The target is the NIF system FeS cluster assembly NifU C-terminal domain-containing protein from Halobacteriaceae.

Target sequence: MSADNSERPTGDVDPERDLTERVETFLARNFPQIQLHGGTAGVEGVDAESGEVWLALGGACSGCGISPMTVGAIQSRLPQEVPEISTVHVDAGGTGGHF

Starting nanobody, numbered sequentially along the chain: QVQLQESGGGLVQAGGSLRLSCAGSGRPLSDYNIAWFRQAPGKEREFVSSISSRSGFPVYRDSVKGRFTIARDNAANAVYLQMNSLKPEDTAVYYCAAAEFGRSYSYWGQGTQVTVSS

Predicted complex (target, then binder):
Amino acid sequence: MSADNSERPTGDVDPERDLTERVETFLARNFPQIQLHGGTAGVEGVDAESGEVWLALGGACSGCGISPMTVGAIQSRLPQEVPEISTVHVDAGGTGGHF
Amino acid sequence: QVQLQESGGGLVQAGGSLRLSCAGSGRPLSDYNIAWFRQAPGKEREFVSSISSRSGFPVYRDSVKGRFTIARDNAANAVYLQMNSLKPEDTAVYYCAAAEFGRSYSYWGQGTQVTVSS
Repeated sequence: MSADNSERPTGDVDPERDLTERVETFLARNFPQIQLHGGTAGVEGVDAESGEVWLALGGACSGCGISPMTVGAIQSRLPQEVPEISTVHVDAGGTGGHF
Repeated sequence: QVQLQESGGGLVQAGGSLRLSCAGSGRPLSDYNIAWFRQAPGKEREFVSSISSRSGFPVYRDSVKGRFTIARDNAANAVYLQMNSLKPEDTAVYYCAAAEFGRSYSYWGQGTQVTVSS
């Protein structure tokens, strides 16, 4: 007899919430310069099925925006640290985010 | 729309401690990145510390690392900044600010004065 209680929730983990928390930790741990310059970084969305994440990066002023090198580093390193992520979409409008 | 109210500032001697509080209303602070900024007279406002909206991972400016601790209390809808080993250069008005995901800090409290005497 191989019956099991498969309808019982075996994961208390919402995959998209889990990925969001891990990605936000990755950003704060590895790219603190964003916050140190008064900017922000966050997850706009994640699709756990496709492995896609949408990040929004904001600078504090137009001259303090997020460099393309930082964006590239995030896109390269995030899938290495969070293997469920395969595609990283970044909206880095820091230079256009002033008043 | 979230509203923020700072408290806990005051006059303290060098080496002393203060705990700043940022009370939120209107919206849960857990929906926001929360940061403390400070501004001394004649200087630009500068970042002090932040705590991410979902992960709770903190960031500190180097000059306060090891002395200041940011913490979030979602049940109280508040964020705290514990400031130990205070120095005269920490004298400033301290502001709590909130930012939506990846956006600029758009919501600000009125500020609380911290004065550290030598």

All structures and binding outcomes here are computed predictions, with no affinity measurements behind them.

## Mutant 1

With glycine in place of the binder's Ser55, in CDR2, the predicted interaction is undermined relative to the starting design, the first baseline. The serine lies against target Glu21, Glu24 and Thr25 and hydrogen-bonds to Thr25. The mutant has no reliable pose, plausibly because glycine removes the hydroxyl and loosens the loop.

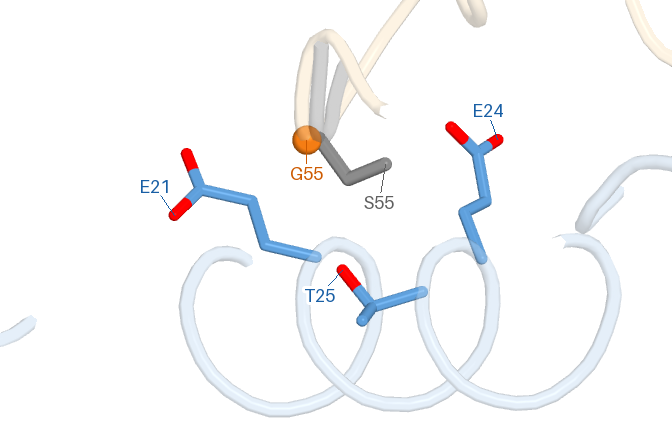
Glycine in place of Ser55, overlaid on the earlier pose near Glu21, Glu24 and Thr25, with the old side chain gray, the new residue orange and target residues blue. Dashes in these pictures mark polar contacts in a single prediction; some don't hold up in repeat predictions, and the text doesn't count them.

## Mutant 2

Carrying lysine in place of Arg54, serine in place of Phe57 and phenylalanine in place of Tyr105, the binder is greatly impaired in predicted binding. In the baseline, CDR2's Arg54 forms a salt bridge with target Glu24, Phe57 covers target Thr25, Ala28 and Arg29, and CDR3's Tyr105 hydrogen-bonds to target Gln35. No dependable pose remains, and the loss cannot be assigned to one replacement.

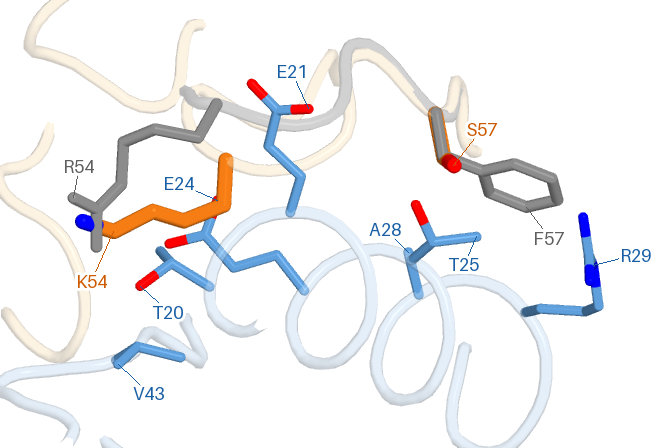
Lysine in place of Arg54 and serine in place of Phe57, overlaid on the earlier pose near target Glu24, Thr25, Ala28 and Arg29.

## Mutant 3

The mutant with aspartate in place of Ser53, in CDR2, is expected to lose affinity. The serine hydrogen-bonds to target Glu24, and without it the pose becomes uncertain. Exchanging a donor for a negative charge beside a glutamate is a likely cause.

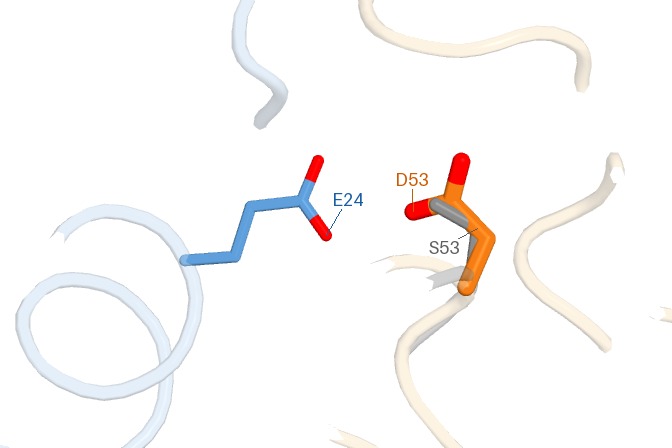
Aspartate in place of Ser53, overlaid on the earlier pose beside target Glu24.

## Mutant 4

With aspartate in place of Ser52, also in CDR2, the modelled interaction is reinforced. The serine only grazes target Glu24, whereas aspartate presses against it. This brings like charges together, so the contacts do not readily explain the gain. The mutant becomes the baseline.

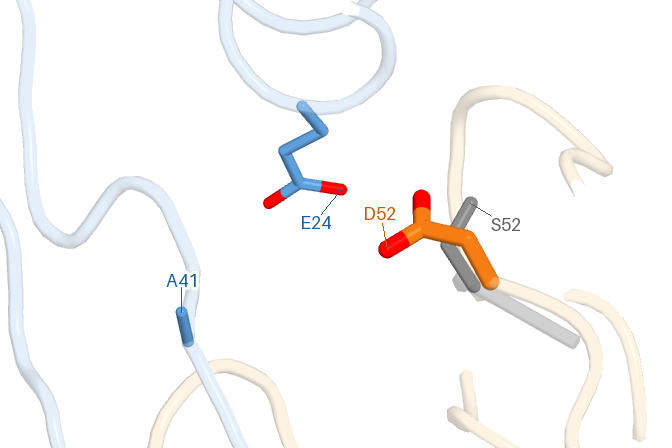
Aspartate in place of Ser52, with target Glu24 and Ala41.

## Mutant 5

Carrying proline in place of Phe101, in CDR3, the binder is impaired in predicted binding. A glancing contact with target Glu24 gives way to equally faint ones with target Thr40, Ala41 and Gly42, and binder Ser55 loses contact with Glu24. The proline apparently offers too little in return.

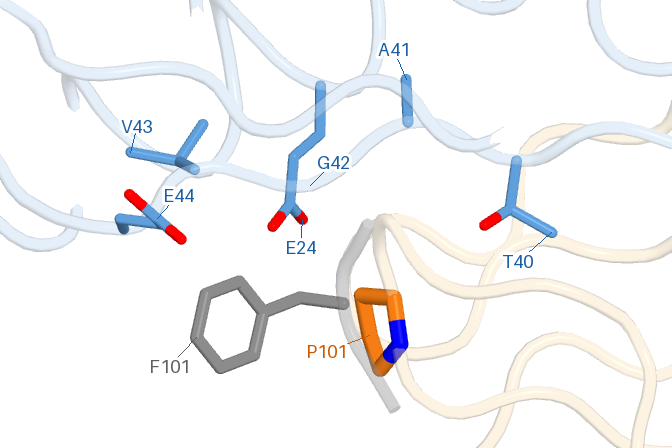
Proline in place of Phe101, with target Glu24, Thr40, Ala41 and Gly42.

## Mutant 6

The mutant with phenylalanine in place of Asn33, proline in place of Phe101 and glycine in place of Ser104 is expected to gain affinity. In CDR1, the new ring rests on target Gln35 and Thr40, which asparagine scarcely reaches. CDR3's Pro101 and Gly104 touch the target only lightly. The backbone of binder Glu100 gains a hydrogen bond to Thr40, while Tyr105 loses its bond to Gln35. Since proline alone is unfavorable, the benefit presumably involves the other replacements. All three enter the baseline.

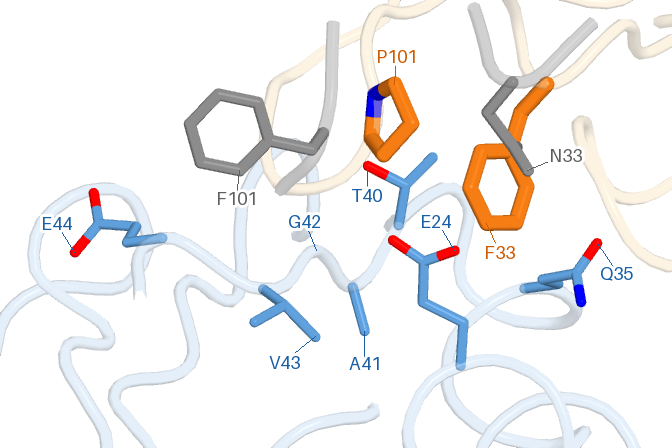
Phenylalanine in place of Asn33 and proline in place of Phe101, with target Gln35, Thr40 and Gly42.

## Mutant 7

With lysine in place of Arg54, the predicted interaction is essentially undisturbed. The salt bridge to target Glu24 disappears, but lysine lies along Thr20 and Glu24 and bonds to the latter through its backbone. The bridge therefore seems dispensable here. The baseline retains arginine.

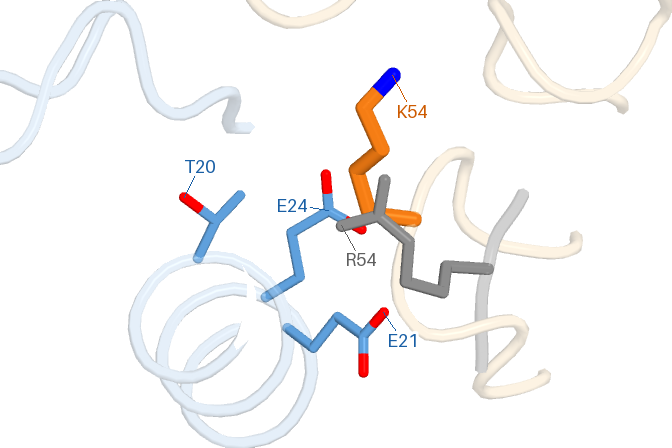
Lysine in place of Arg54, with target Thr20, Glu21 and Glu24.

## Mutant 8

Carrying isoleucine in place of Arg54, the binder is improved in predicted binding. Isoleucine gives up the salt bridge and settles against Arg17, Thr20, Glu21 and Glu24 of the target helix, with a backbone hydrogen bond to Glu24. Binder Ser53 also regains its bond to Glu24. The carbon-rich parts of these polar target side chains may suit a compact hydrophobic partner. Ile54 joins the baseline.

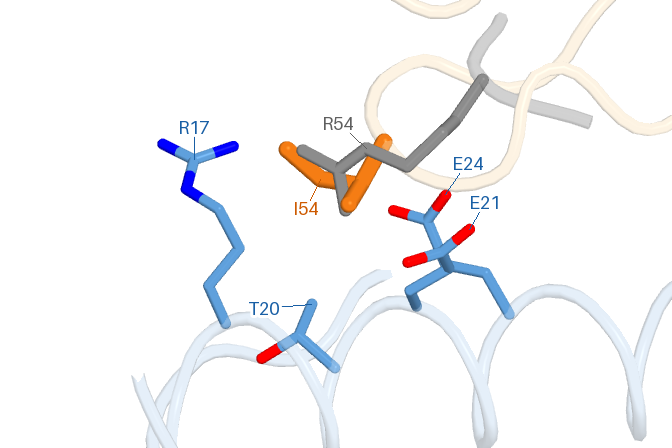
Isoleucine in place of Arg54, with target Arg17, Thr20, Glu21 and Glu24.

## Mutant 9

The mutant with tryptophan in place of Gly102, in CDR3, is expected to lose much of its affinity. The glycine backbone hydrogen-bonds to target Thr40 and to the backbone of Gly58. With tryptophan there is no credible pose, suggesting that a side chain obstructs this close approach to the target's strands.

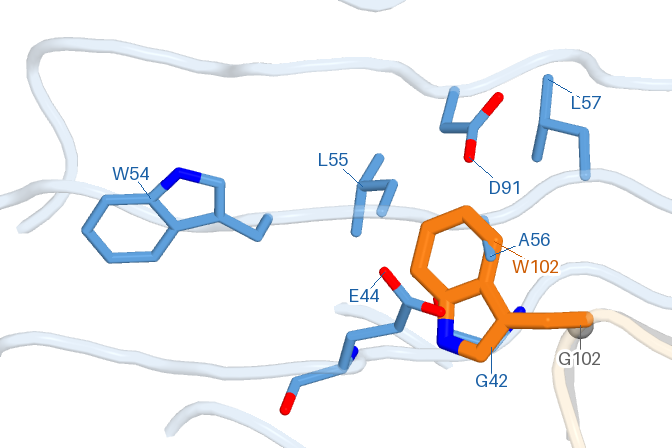
Tryptophan in place of Gly102, overlaid on the earlier pose near target Gly42, Glu44, Ala56 and Leu57.

## Mutant 10

With asparagine in place of Phe33, the modelled interaction is severely undermined. The ring spans target Glu24, Gln35 and Thr40, and restoring the smaller, polar residue leaves the pose unresolved. This reversion isolates Phe33 as important to the current baseline, probably because it fills the space between these residues.

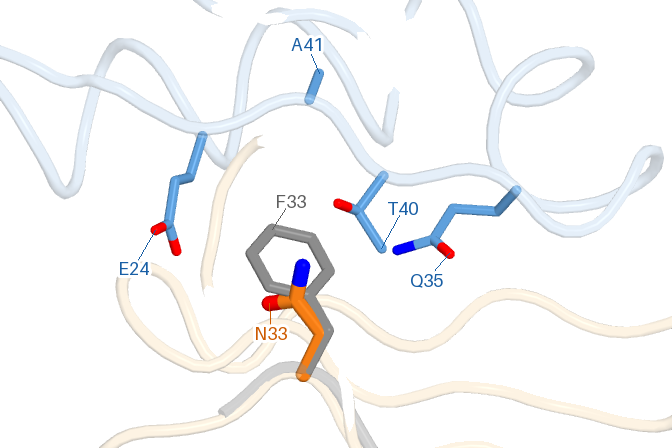
Asparagine in place of Phe33, overlaid on the earlier pose near target Glu24, Gln35 and Thr40.

## Mutant 11

Carrying tyrosine in place of Arg103, in CDR3, the binder is greatly impaired in predicted binding and has no well-defined pose. Arginine hydrogen-bonds to target Thr40 through its backbone, which tyrosine could in principle also do. The contacts alone do not explain the loss.

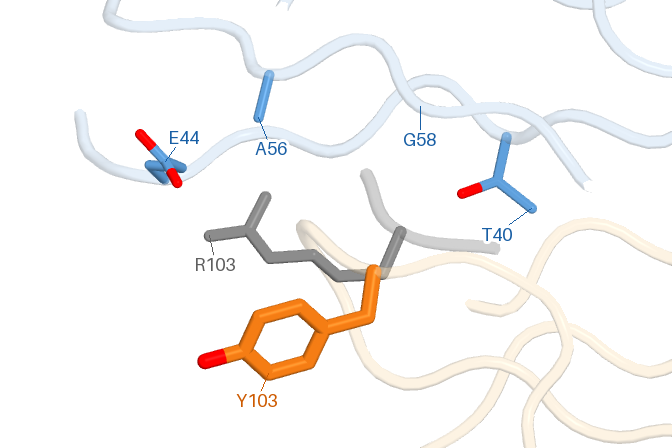
Tyrosine in place of Arg103, overlaid on the earlier pose near target Thr40, Glu44, Ala56 and Gly58.

## Mutant 12

The mutant with serine in place of Asp52 is expected to gain affinity. It forfeits aspartate's hydrogen bond to target Gln35 but touches Glu24 without a like charge. Binder Ser55 bonds to target Thr25, and binder Val59 reaches target Pro32. Relief of repulsion may contribute, although aspartate is favored in mutant 4, so the preference appears to depend on the surrounding replacements. Ser52 returns to the baseline.

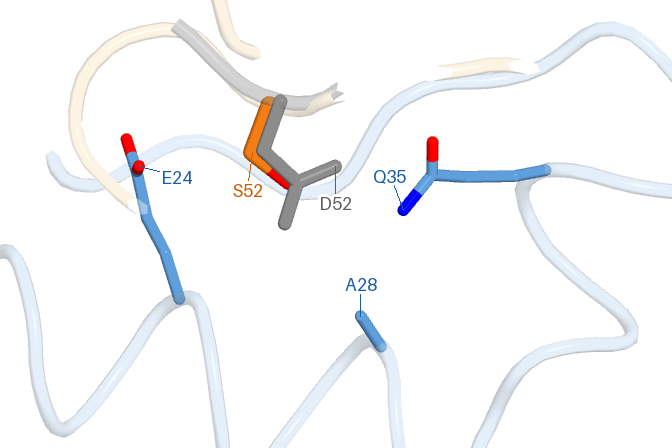
Serine in place of Asp52, with target Glu24, Ala28 and Gln35.

## Mutant 13

With proline in place of Gly102, the predicted interaction is strongly undermined. Proline contacts target Ala56 but loses glycine's hydrogen bonds to Thr40 and Gly58, and binder Phe33 and Arg103 also part from Thr40. Its constrained backbone and missing amide hydrogen probably compound the cost of a side chain here.

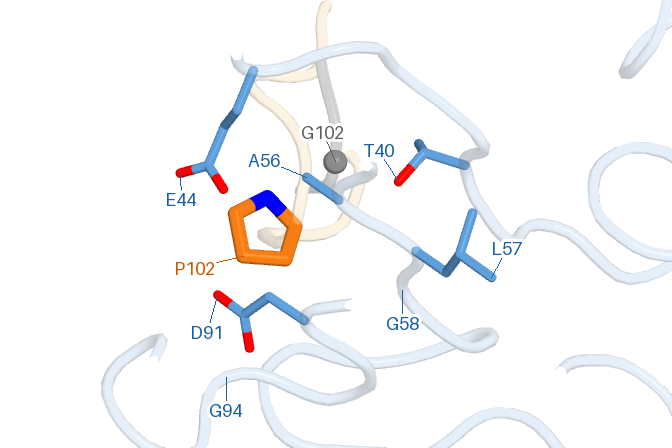
Proline in place of Gly102, with target Thr40, Ala56 and Gly58.

## Mutant 14

Carrying isoleucine in place of Gly102, the binder is impaired in predicted binding. The side chain meets target Glu44 and Ala56, but the backbone bonds are lost, as are binder Phe33's contacts with target Gln35 and Thr40. The added bulk seems to shift the binder on the target.

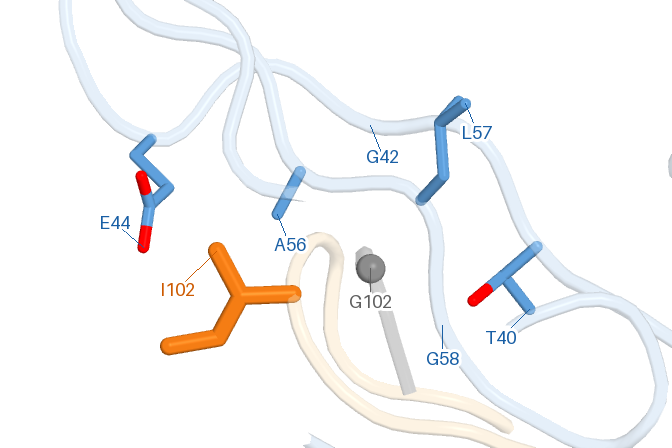
Isoleucine in place of Gly102, with target Thr40, Glu44, Ala56 and Gly58.

## Mutant 15

The mutant with tryptophan in place of Ile54, serine in place of Val59 and asparagine in place of Pro101 is expected to lose affinity sharply. In the baseline, Ile54 fits against the target helix, CDR2's Val59 contacts target Ala28, Pro32, Gln35 and Leu36, and Pro101 rests on target Gly42. No trustworthy pose emerges. Crowding or lost nonpolar contact could be responsible, but the effects cannot be separated.

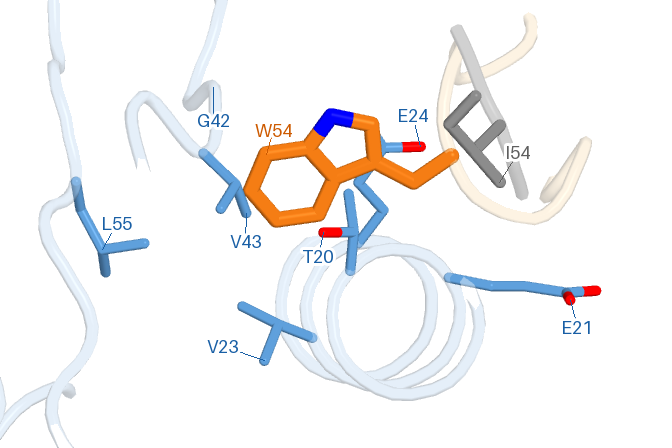
Tryptophan in place of Ile54, overlaid on the earlier pose near target Thr20, Glu21, Val23 and Glu24.

## Mutant 16

With methionine in place of Gly102, the modelled interaction is severely undermined. Methionine reaches target Glu44 and Ala56 at the expense of glycine's backbone bonds, and binder Phe33 and Ser50 disengage from target Gln35. Even a flexible side chain appears hard to accommodate.

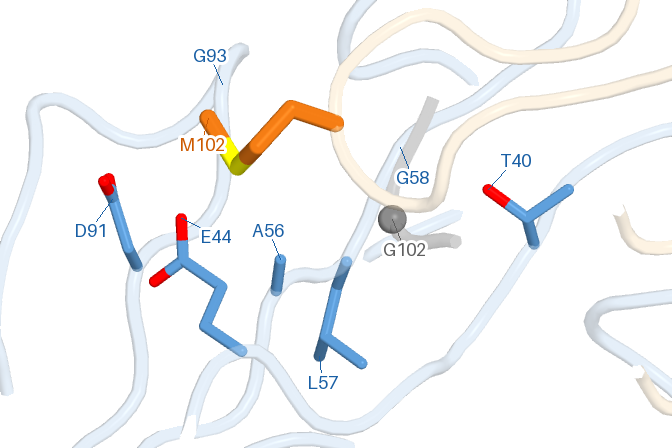
Methionine in place of Gly102, with target Thr40, Glu44, Ala56 and Gly58.

## Mutant 17

Carrying histidine in place of Ile54, the binder is about unchanged in predicted binding. Histidine trades contact with target Arg17 for Thr20, keeps Glu21 and Glu24, and adds a side-chain hydrogen bond to Glu24. Binder Pro101 leaves target Gly42. These changes seem to balance, and the baseline keeps isoleucine.

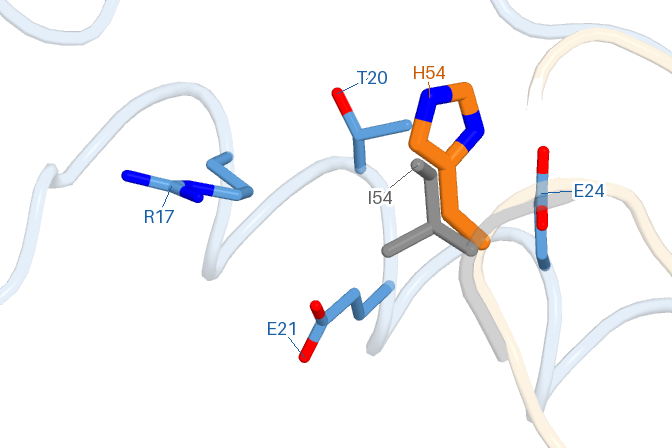
Histidine in place of Ile54, with target Arg17, Thr20, Glu21 and Glu24.

## Mutant 18

The mutant with glutamine in place of Gly102 is expected to lose affinity. Glutamine also lies against target Glu44 and Ala56 without the backbone bonds to Thr40 and Gly58, and a new bond from binder Tyr105 to target Gln35 does not compensate. Polar and nonpolar replacements thus share a defect, which points to limited space.

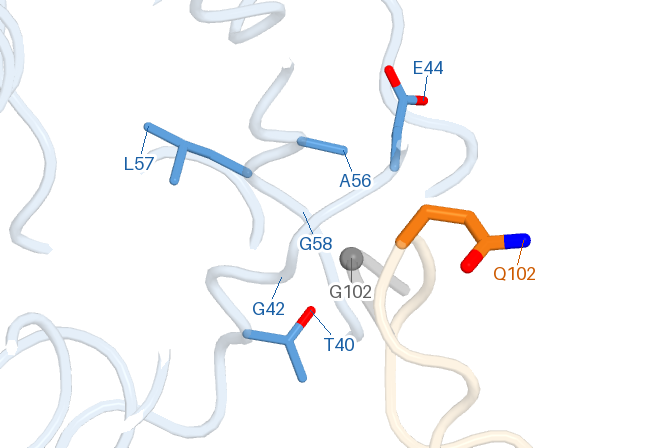
Glutamine in place of Gly102, with target Thr40, Glu44, Ala56 and Gly58.

## Final design and target preferences

The best design is mutant 12, which has a confidently modelled interface and far better predicted binding than the start. It carries phenylalanine in place of Asn33, isoleucine in place of Arg54, proline in place of Phe101 and glycine in place of Ser104.

Final sequence: QVQLQESGGGLVQAGGSLRLSCAGSGRPLSDYFIAWFRQAPGKEREFVSSISSISGFPVYRDSVKGRFTIARDNAANAVYLQMNSLKPEDTAVYYCAAAEPGRGYSYWGQGTQVTVSS

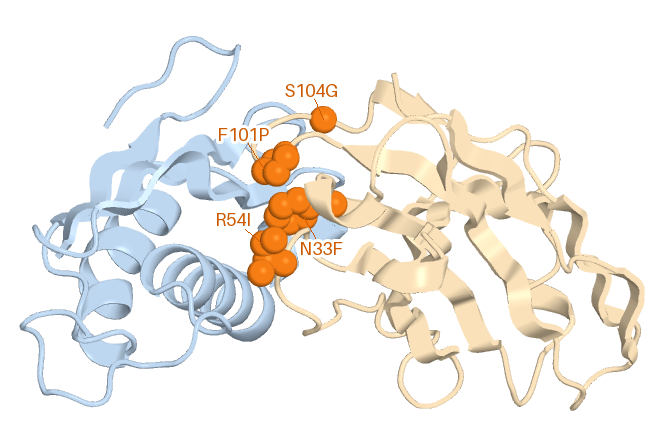
The final complex, with the target pale blue, the binder pale orange and side chains that differ from the start as orange spheres.

Against the target helix bearing Glu24, the predictions favor small hydroxyl residues at binder positions 53 and 55 and, in the final context, 52. Position 54 does well with isoleucine or histidine and needs no salt bridge. Binder Phe47, Phe57 and Val59 cover the surface from target Thr25 to Leu36, and Ser50 bonds to Gln35, although none is tested alone.

Around target Gln35 and Thr40, the predictions favor the large nonpolar ring of binder Phe33. At the target's strands they favor Gly102, whose backbone reaches Thr40 and Gly58, with Arg103 beside it. They disfavor every side chain tried at 102, tyrosine at 103, asparagine at 33, aspartate at 53 and glycine at 55.